# Side-chain replacements in a minibinder against Mini-ribonuclease 3

The surface this binder covers on Mini-ribonuclease 3 from Lachnospiraceae is made of helices and adjoining loops, where leucines and tyrosines lie among threonines and acidic side chains. The binder is a 63-residue minibinder that meets it with its second helix and nearby loops. All structures and changes in binding described here are computed, and none is measured.

Target sequence: MEKGLKDLNEKDLIKGSMLSQLHRIFGAREVDLRTYSPLTLAYIGDAVFEMMIRTLIVEKGQRAANTLHRHTTKIVCAQTQAKLVDAVYESLTEDEQEIYRRGKNTKLHSTAKNASLSDYRKATGFEALCGYLFLMDNMERVMQIVRQALEAAQVEL

Starting binder: MTEEERKTLERVRALLIKLPDGQETGAQMMMSMQMASEAINADDLEDIDFNAESLVKVIDKYL

A model of the two together, with the target as the first chain:
Amino acid sequence: MEKGLKDLNEKDLIKGSMLSQLHRIFGAREVDLRTYSPLTLAYIGDAVFEMMIRTLIVEKGQRAANTLHRHTTKIVCAQTQAKLVDAVYESLTEDEQEIYRRGKNTKLHSTAKNASLSDYRKATGFEALCGYLFLMDNMERVMQIVRQALEAAQVEL
Amino acid sequence: MTEEERKTLERVRALLIKLPDGQETGAQMMMSMQMASEAINADDLEDIDFNAESLVKVIDKYL
């Protein structure tokens, strides 16, 4: 792949989305997203959401490394994500709600029952939605949902 | 337990001890639970608190 990279000028670089550039540079083939499990989508969405939150936190000001870690962890944890998705659920499209529900309803081998499991299920659904939208090359929609959720849930960065 | 199961539990344990207990993400906990359930008796996973520390304690019974 390294030898197959073309020289890019500034105009070409400005137009590429992260996902489109990833596919072009690494030569990755598109995959039918319907074949991905909800946990696979959440695996991607976990990173997508955290990258966004880390960037926003860093840009708000200089902070010590330990403070950056603690603040990020508090925003990206399952409890906070459950609040975020609850705050915006009614504004999601029908297709987005379905992806969220598939992630939330992921089956476990255990029958553990407690309140914290509910938060982890909702967070997994939210992450599955973020992962799905990113893989559809629609990072703008992810950002719109997250901004709306942070405002509606009154979560400060 | 098989050698593959032991290695899976060791890997899951290593991931879990790095997590901020009680502040895990959905993907972190759900995937760790799925991986652990491949090697852990279902009875040992019933009624645990759903967090990284509790899962590590169960895994340690096997390692």

Every replacement is made in the binder. Each design is built from, and compared with, the best so far, called the working design.

## p.Gln23Tyr, p.Ala27Leu and p.Gln34Lys

Problem: The binder's loop residue Gln23 rests against target Thr73. In helix 2, Ala27 meets target Ala42 and Asp46, with a backbone hydrogen bond to Glu127, while Gln34 contacts target Leu39, Leu108 and the Lys107 backbone. What happens with tyrosine, leucine and lysine in their places?

Solution: The design underperforms the start by a wide margin in silico. No reliable binding pose emerges. Leucine may crowd the space around Ala27, though any of the three could be responsible.

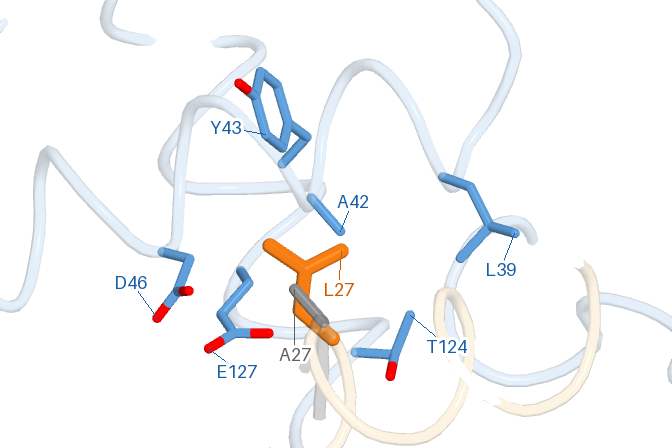
p.Ala27Leu is overlaid on the earlier pose near target Ala42, Asp46 and Glu127, with the old side chain gray, the new one orange and target residues blue. Throughout, dashed lines are the polar contacts of just the one model drawn; the discussion ignores those that don't recur across predictions.

## p.Met33Lys, p.Ser37Glu and p.Phe50Ile

Problem: On binder helix 2, Met33 touches target Leu108 and Ser37 touches target His109. The binder's loop residue Phe50 lies against target Leu108, Leu117 and Tyr120. How do two charges and an isoleucine fare?

Solution: In silico, they underperform severely. The binder's placement becomes uncertain. A lysine charge beside a nonpolar leucine is one plausible cost, but it is not tested alone.

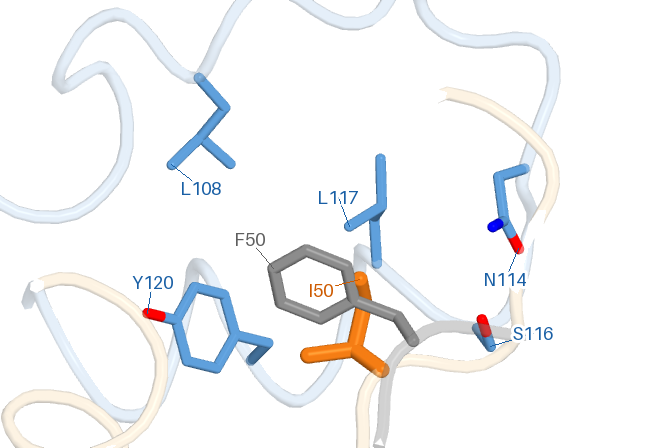
p.Phe50Ile is shown with target Leu108, Leu117 and Tyr120.

## p.Met30Ala, p.Gln34Phe and p.Asp47Phe

Problem: Binder Met30, in helix 2, reaches target Thr106, Leu108 and Thr124. Binder Gln34 hydrogen-bonds to the target's Lys107 backbone, and loop residue Asp47 grazes target Ala112. What comes of shortening the first and making the others aromatic?

Solution: This design greatly underperforms in silico. Without a dependable pose the cause is unclear, although alanine would probably leave a gap where methionine fills the interface.

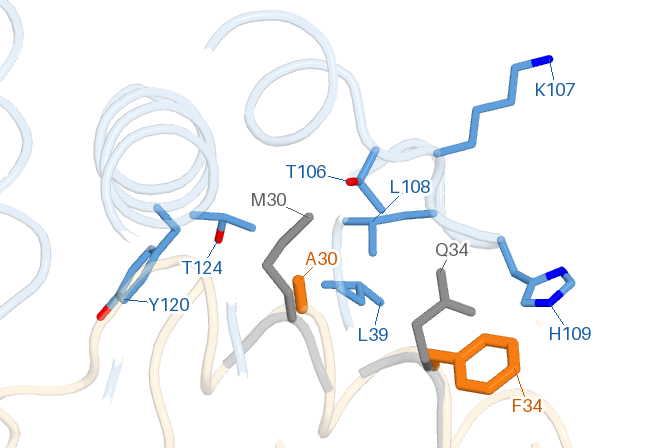
p.Gln34Phe and p.Met30Ala are laid onto the earlier pose beside target Leu39, Leu108 and Thr124.

## p.Ala42Pro, p.Phe50Val and p.Glu53Asp

Problem: Binder Ala42 in helix 3 and Glu53 in helix 4 have no lasting target contact, whereas Phe50 meets target Leu108, Leu117 and Tyr120. What follows from proline at 42, valine at 50 and aspartate at 53?

Solution: The trio outperforms the start in silico and becomes the working design. Pro42 touches target Ser110, Val50 contacts target Leu117 and hydrogen-bonds through its backbone to Ser116, and Asp53 makes no steady contact. Binder Met30 trades target Thr124 for Tyr120 and Arg121, and binder Met33 gains target Leu117. The binder may settle more comfortably here, but no single replacement can take the credit.

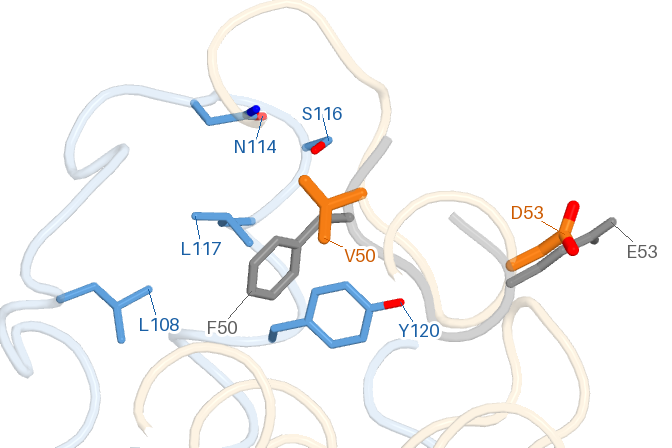
p.Phe50Val and p.Glu53Asp appear with target Ser116, Leu117 and Tyr120.

## p.Thr25Arg, p.Ile48Asn and p.Asn51Leu

Problem: In the binder's loops, Thr25 hydrogen-bonds to target Asp46 and touches Val76, the Ile48 backbone bonds to target Asn114, and Asn51 brushes target Tyr120. How do arginine, asparagine and leucine compare?

Solution: They underperform the working design heavily in silico. No trustworthy arrangement is found. Arginine can pair with aspartate, but it may be too long for the space threonine occupies.

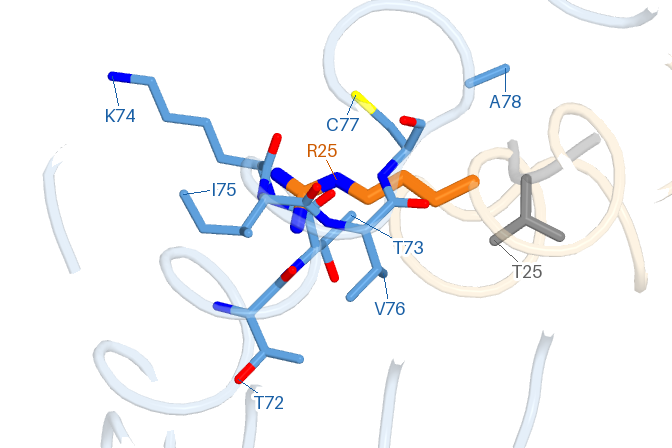
p.Thr25Arg is superimposed on the earlier pose near target Thr73, Val76 and Ala78.

## p.Pro20Ala, p.Glu24Lys and p.Gln28Met

Problem: The binder's loop residue Glu24 pairs backbone to backbone with target Ala78 and hydrogen-bonds to Tyr120. Binder Pro20 and Gln28 only skim target Thr73 and Asp46, respectively. What does a charge reversal do alongside alanine and methionine?

Solution: The combination strongly underperforms in silico. Its pose is unresolved. Lysine cannot accept a hydrogen bond as glutamate does, which may matter, and losing proline could also loosen the loop.

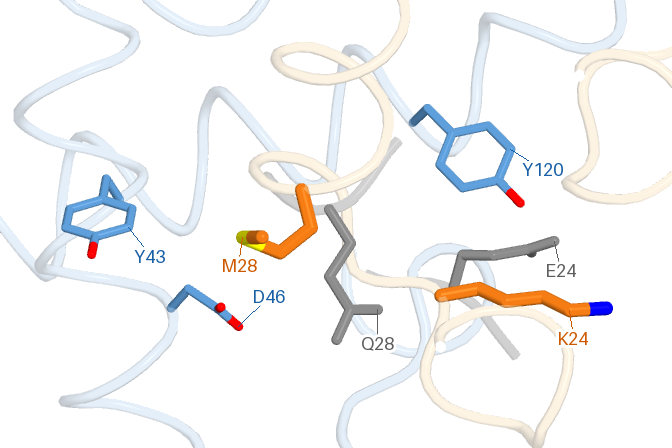
p.Glu24Lys and p.Gln28Met are drawn with target Tyr43, Asp46 and Tyr120.

## p.Thr25Phe

Problem: Binder Thr25 sits against target Asp46 and Val76, hydrogen-bonding to the former. What if it alone becomes phenylalanine?

Solution: Phenylalanine underperforms by far in silico. The binder cannot be placed with confidence. The ring adds bulk and removes a hydroxyl, suggesting that this site suits a small polar residue, in keeping with the arginine design.

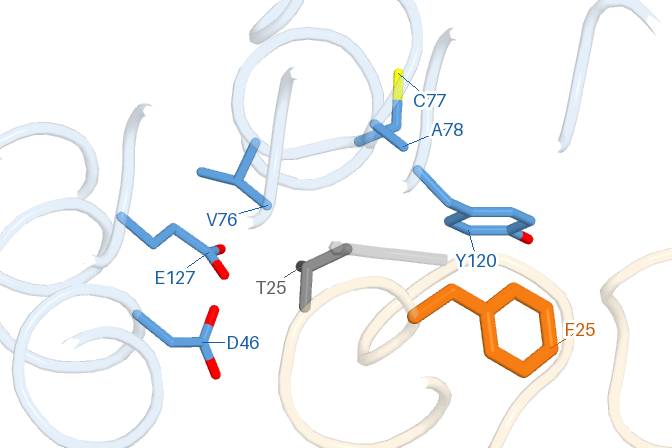
p.Thr25Phe is shown among target Asp46, Val76 and Glu127.

## p.Pro20Tyr, p.Gln34Phe and p.Pro42Gln

Problem: Binder Pro20 lightly touches target Thr73, Gln34 now leans on target Leu39, and Pro42 meets target Ser110. How do tyrosine, phenylalanine and glutamine fare?

Solution: The design underperforms in silico. Tyr20 reaches target His69, Phe34 contacts target Leu39, Leu108 and His109, and Gln42 also meets His109. Binder Met30 regains target Thr124. These added contacts do not explain the decline.

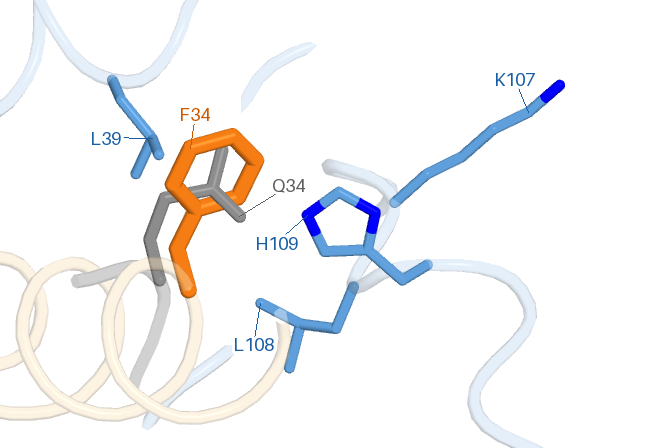
p.Gln34Phe appears beside target Leu39, Leu108 and His109.

## p.Gln34His

Problem: Binder Gln34 lies against target Leu39. What changes when histidine's polar ring takes the place of its amide?

Solution: The two designs are about level in silico, so the working design stays. His34 keeps the Leu39 contact, binder Pro42 gains target His109, and binder Met31 loses target Tyr43. These shifts may offset each other.

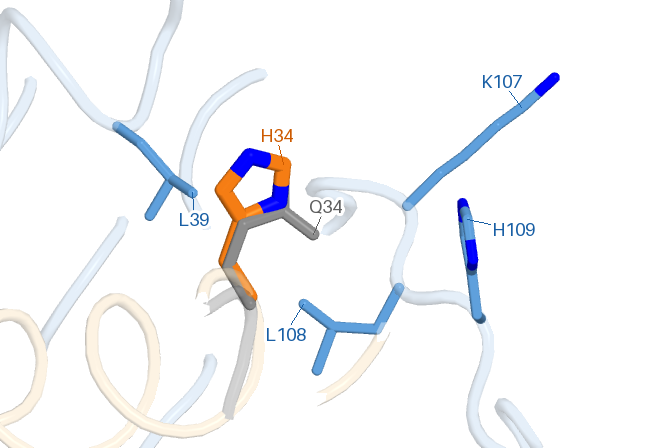
p.Gln34His is drawn with target Leu39, Lys107 and Leu108.

## p.Gln23Lys

Problem: The binder's loop residue Gln23 contacts target Thr73. What is the effect of a longer, positively charged lysine?

Solution: Lysine outperforms glutamine in silico and joins the working design. It keeps target Thr73 and adds Cys77. No salt bridge appears, so the benefit may come from its hydrocarbon stem lying along the surface.

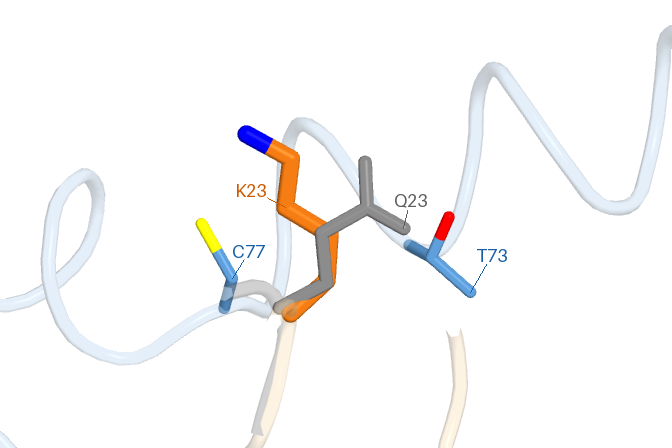
p.Gln23Lys is shown with target Thr73 and Cys77.

## p.Gly26Ala, p.Ala27Thr and p.Val50Ile

Problem: Gly26 and Ala27 begin binder helix 2, their backbones hydrogen-bonding to target Thr124 and Glu127. Binder Val50 touches target Leu117, with backbone bonds to Ser116 and Tyr120. What if each grows slightly?

Solution: In silico, the design underperforms by a large margin. Ala26 contacts target Tyr120, Ala123 and Thr124 but lacks glycine's hydrogen bond. Thr27 bonds to target Glu127 and the Ala42 backbone, while Ile50 keeps the bond to target Ser116 but not Tyr120. Binder Thr25 loses its hold on target Asp46, so the extra bulk may displace the preceding loop.

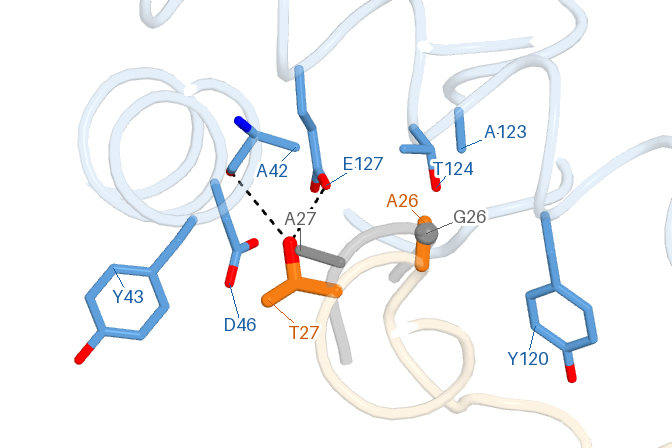
p.Ala27Thr and p.Gly26Ala appear among target Ala42, Asp46, Thr124 and Glu127.

## p.Ala27Arg

Problem: Binder Ala27 nestles against target Ala42 and Asp46, with its backbone bonded to Glu127. How does arginine do near these two acids?

Solution: It underperforms drastically in silico. No convincing complex forms in the prediction. Lack of room probably outweighs any charge attraction, as the leucine and threonine designs also suggest.

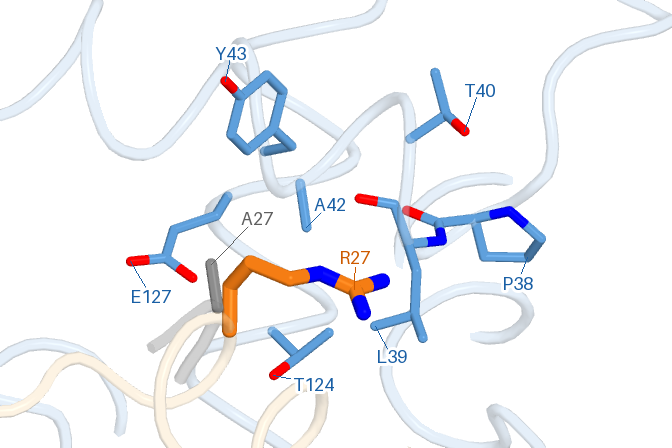
p.Ala27Arg is overlaid on the earlier pose near target Ala42, Tyr43 and Glu127.

## p.Lys23Met, p.Gly26Met and p.Pro42His

Problem: Binder Lys23 touches target Thr73 and Cys77, the Gly26 backbone bonds to target Thr124, and Pro42 rests on target Ser110. What do two methionines and a histidine bring?

Solution: Together they greatly underperform in silico. The binding geometry is uncertain. Methionine at 26 could block the backbone's close approach, though the other replacements may contribute.

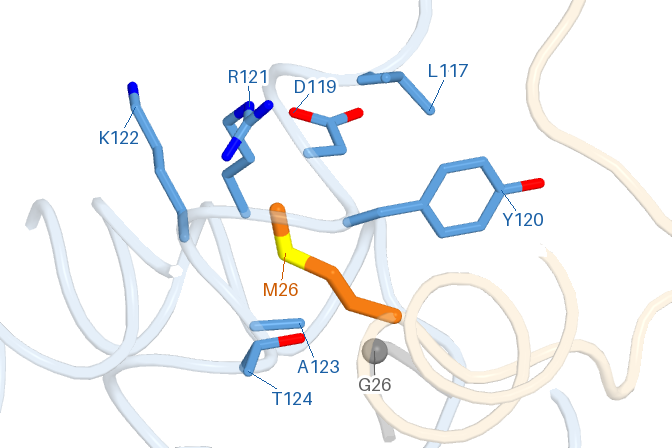
p.Gly26Met is laid onto the earlier pose beside target Tyr120, Ala123 and Thr124.

## p.Ser37Arg

Problem: Ser37, on binder helix 2, makes only glancing contact with target His109. What happens when it becomes arginine?

Solution: This design underperforms sharply in silico. It yields no reliable pose, and serine's slight contact does not explain so large an effect. Bulk or charge beside the target loop may be the obstacle.

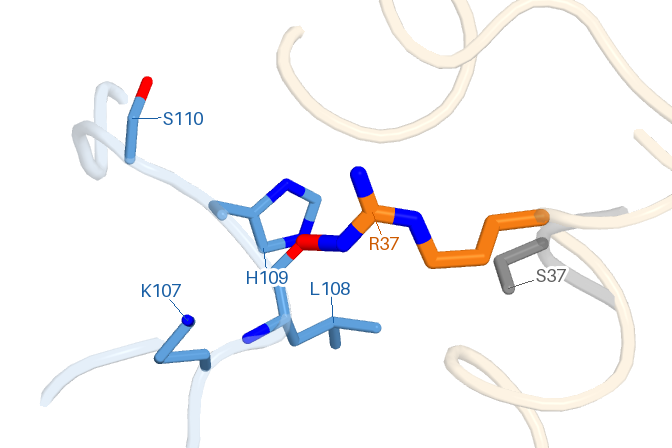
p.Ser37Arg is drawn with target Lys107, Leu108, His109 and Ser110.

## p.Met33Leu

Problem: Met33, on binder helix 2, lies against target Leu108, Thr111 and Leu117. How does a shorter, branched leucine compare?

Solution: Leucine outperforms methionine in silico and is carried forward. It retains both target leucines while giving up Thr111. Being less flexible and well suited to helices, it may fit this nonpolar patch at a lower cost in lost motion.

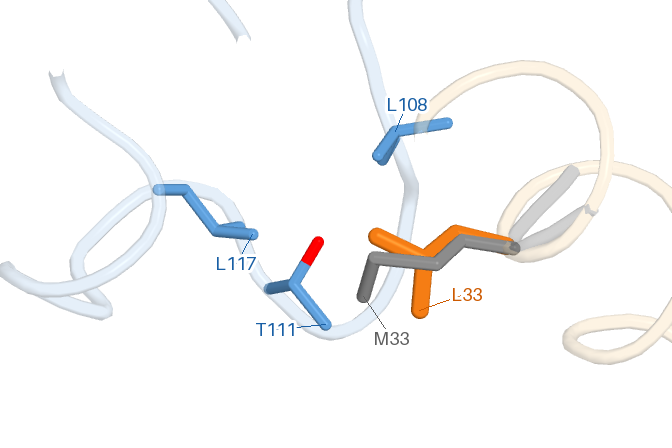
p.Met33Leu is shown with target Leu108, Thr111 and Leu117.

## p.Glu24Leu, p.Gly26Ala and p.Ala27Thr

Problem: Binder Glu24 hydrogen-bonds to target Ala78 and Tyr120, and the binder backbone at Gly26 and Ala27 bonds to target Thr124 and Glu127. What results from leucine, alanine and threonine here?

Solution: The set underperforms the working design severely in silico. It has no dependable pose. The earlier design containing Ala26 and Thr27 has one, so losing glutamate may add to the harm, although the two also differ at position 50.

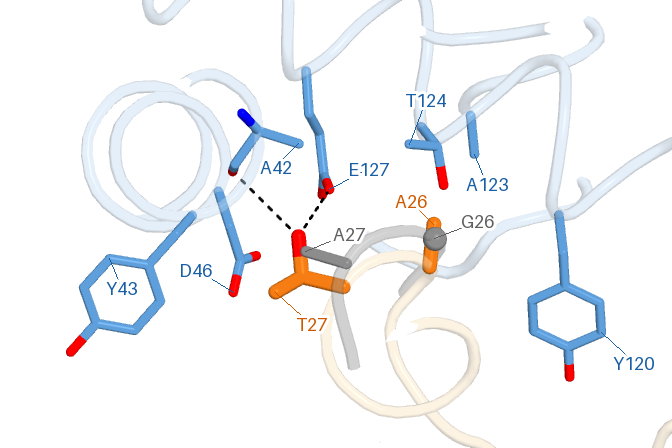
p.Ala27Thr and p.Gly26Ala are drawn beside target Asp46, Tyr120, Thr124 and Glu127.

## p.Ala27Trp, p.Met31Val and p.Leu45Arg

Problem: In binder helix 2, Ala27 meets target Ala42 and Asp46, and Met31 meets target Tyr43. Leu45, in binder helix 3, touches target Thr111 and bonds through its backbone to Asn114. How do tryptophan, valine and arginine fare?

Solution: They underperform by a wide margin in silico. The binder's position is unresolved. Tryptophan is probably too large for position 27, and the other two effects cannot be separated.

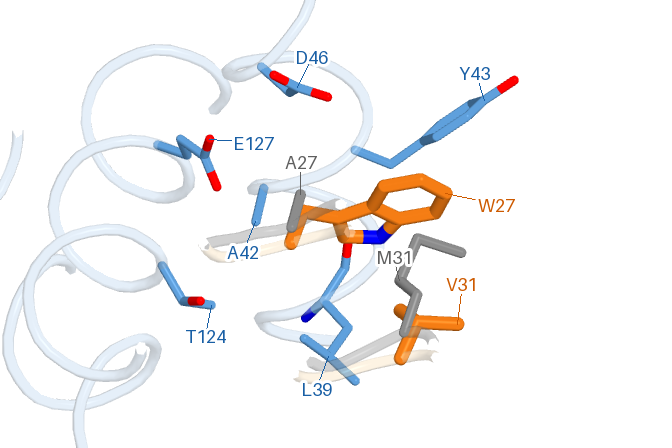
p.Ala27Trp and p.Met31Val appear with target Ala42, Tyr43 and Asp46.

## The resulting binder and what the target wants

The best design carries p.Gln23Lys, p.Met33Leu, p.Ala42Pro, p.Phe50Val and p.Glu53Asp. It far outperforms the start in silico, and its interface is predicted with confidence.

Final binder: MTEEERKTLERVRALLIKLPDGKETGAQMMMSLQMASEAINPDDLEDIDVNADSLVKVIDKYL

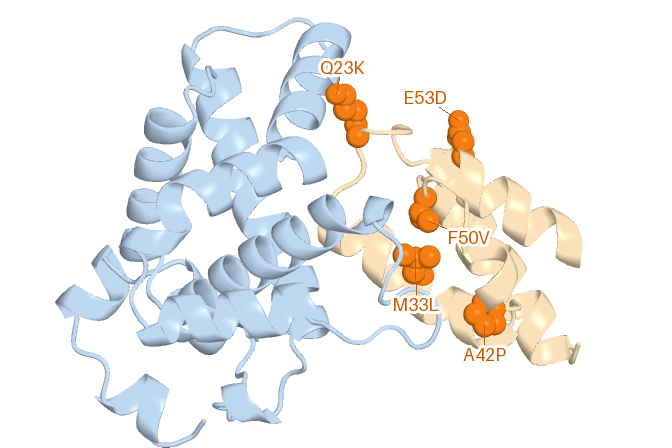
The whole final complex shows the target in pale blue and the binder in pale orange, with side chains that differ from the start as orange spheres.

The predictions favor a close, hydrogen-bonded fit where the binder's loop enters helix 2. That means glutamate at 24 for target Ala78 and Tyr120, threonine at 25 for target Asp46, and glycine and alanine at 26 and 27, whose backbones reach target Thr124 and Glu127.

Farther along, they favor nonpolar side chains: methionines at binder positions 29 to 31 against target Tyr120, Leu108 and Tyr43, and leucine at 33 against target Leu108 and Leu117. Lysine suits binder position 23, and glutamine or histidine serves at 34. Binder Pro42, Val50 and Asp53 are favored as a group, with the backbone at 45, 48 and 50 bonding to target Asn114, Ser116 and Tyr120.

The clearest things to avoid are phenylalanine at binder position 25 and arginine at 27 or 37. Combined replacements also argue against any enlargement at 26 or 27. Extra contacts alone do not ensure better predicted binding, particularly when they come at the expense of existing hydrogen bonds.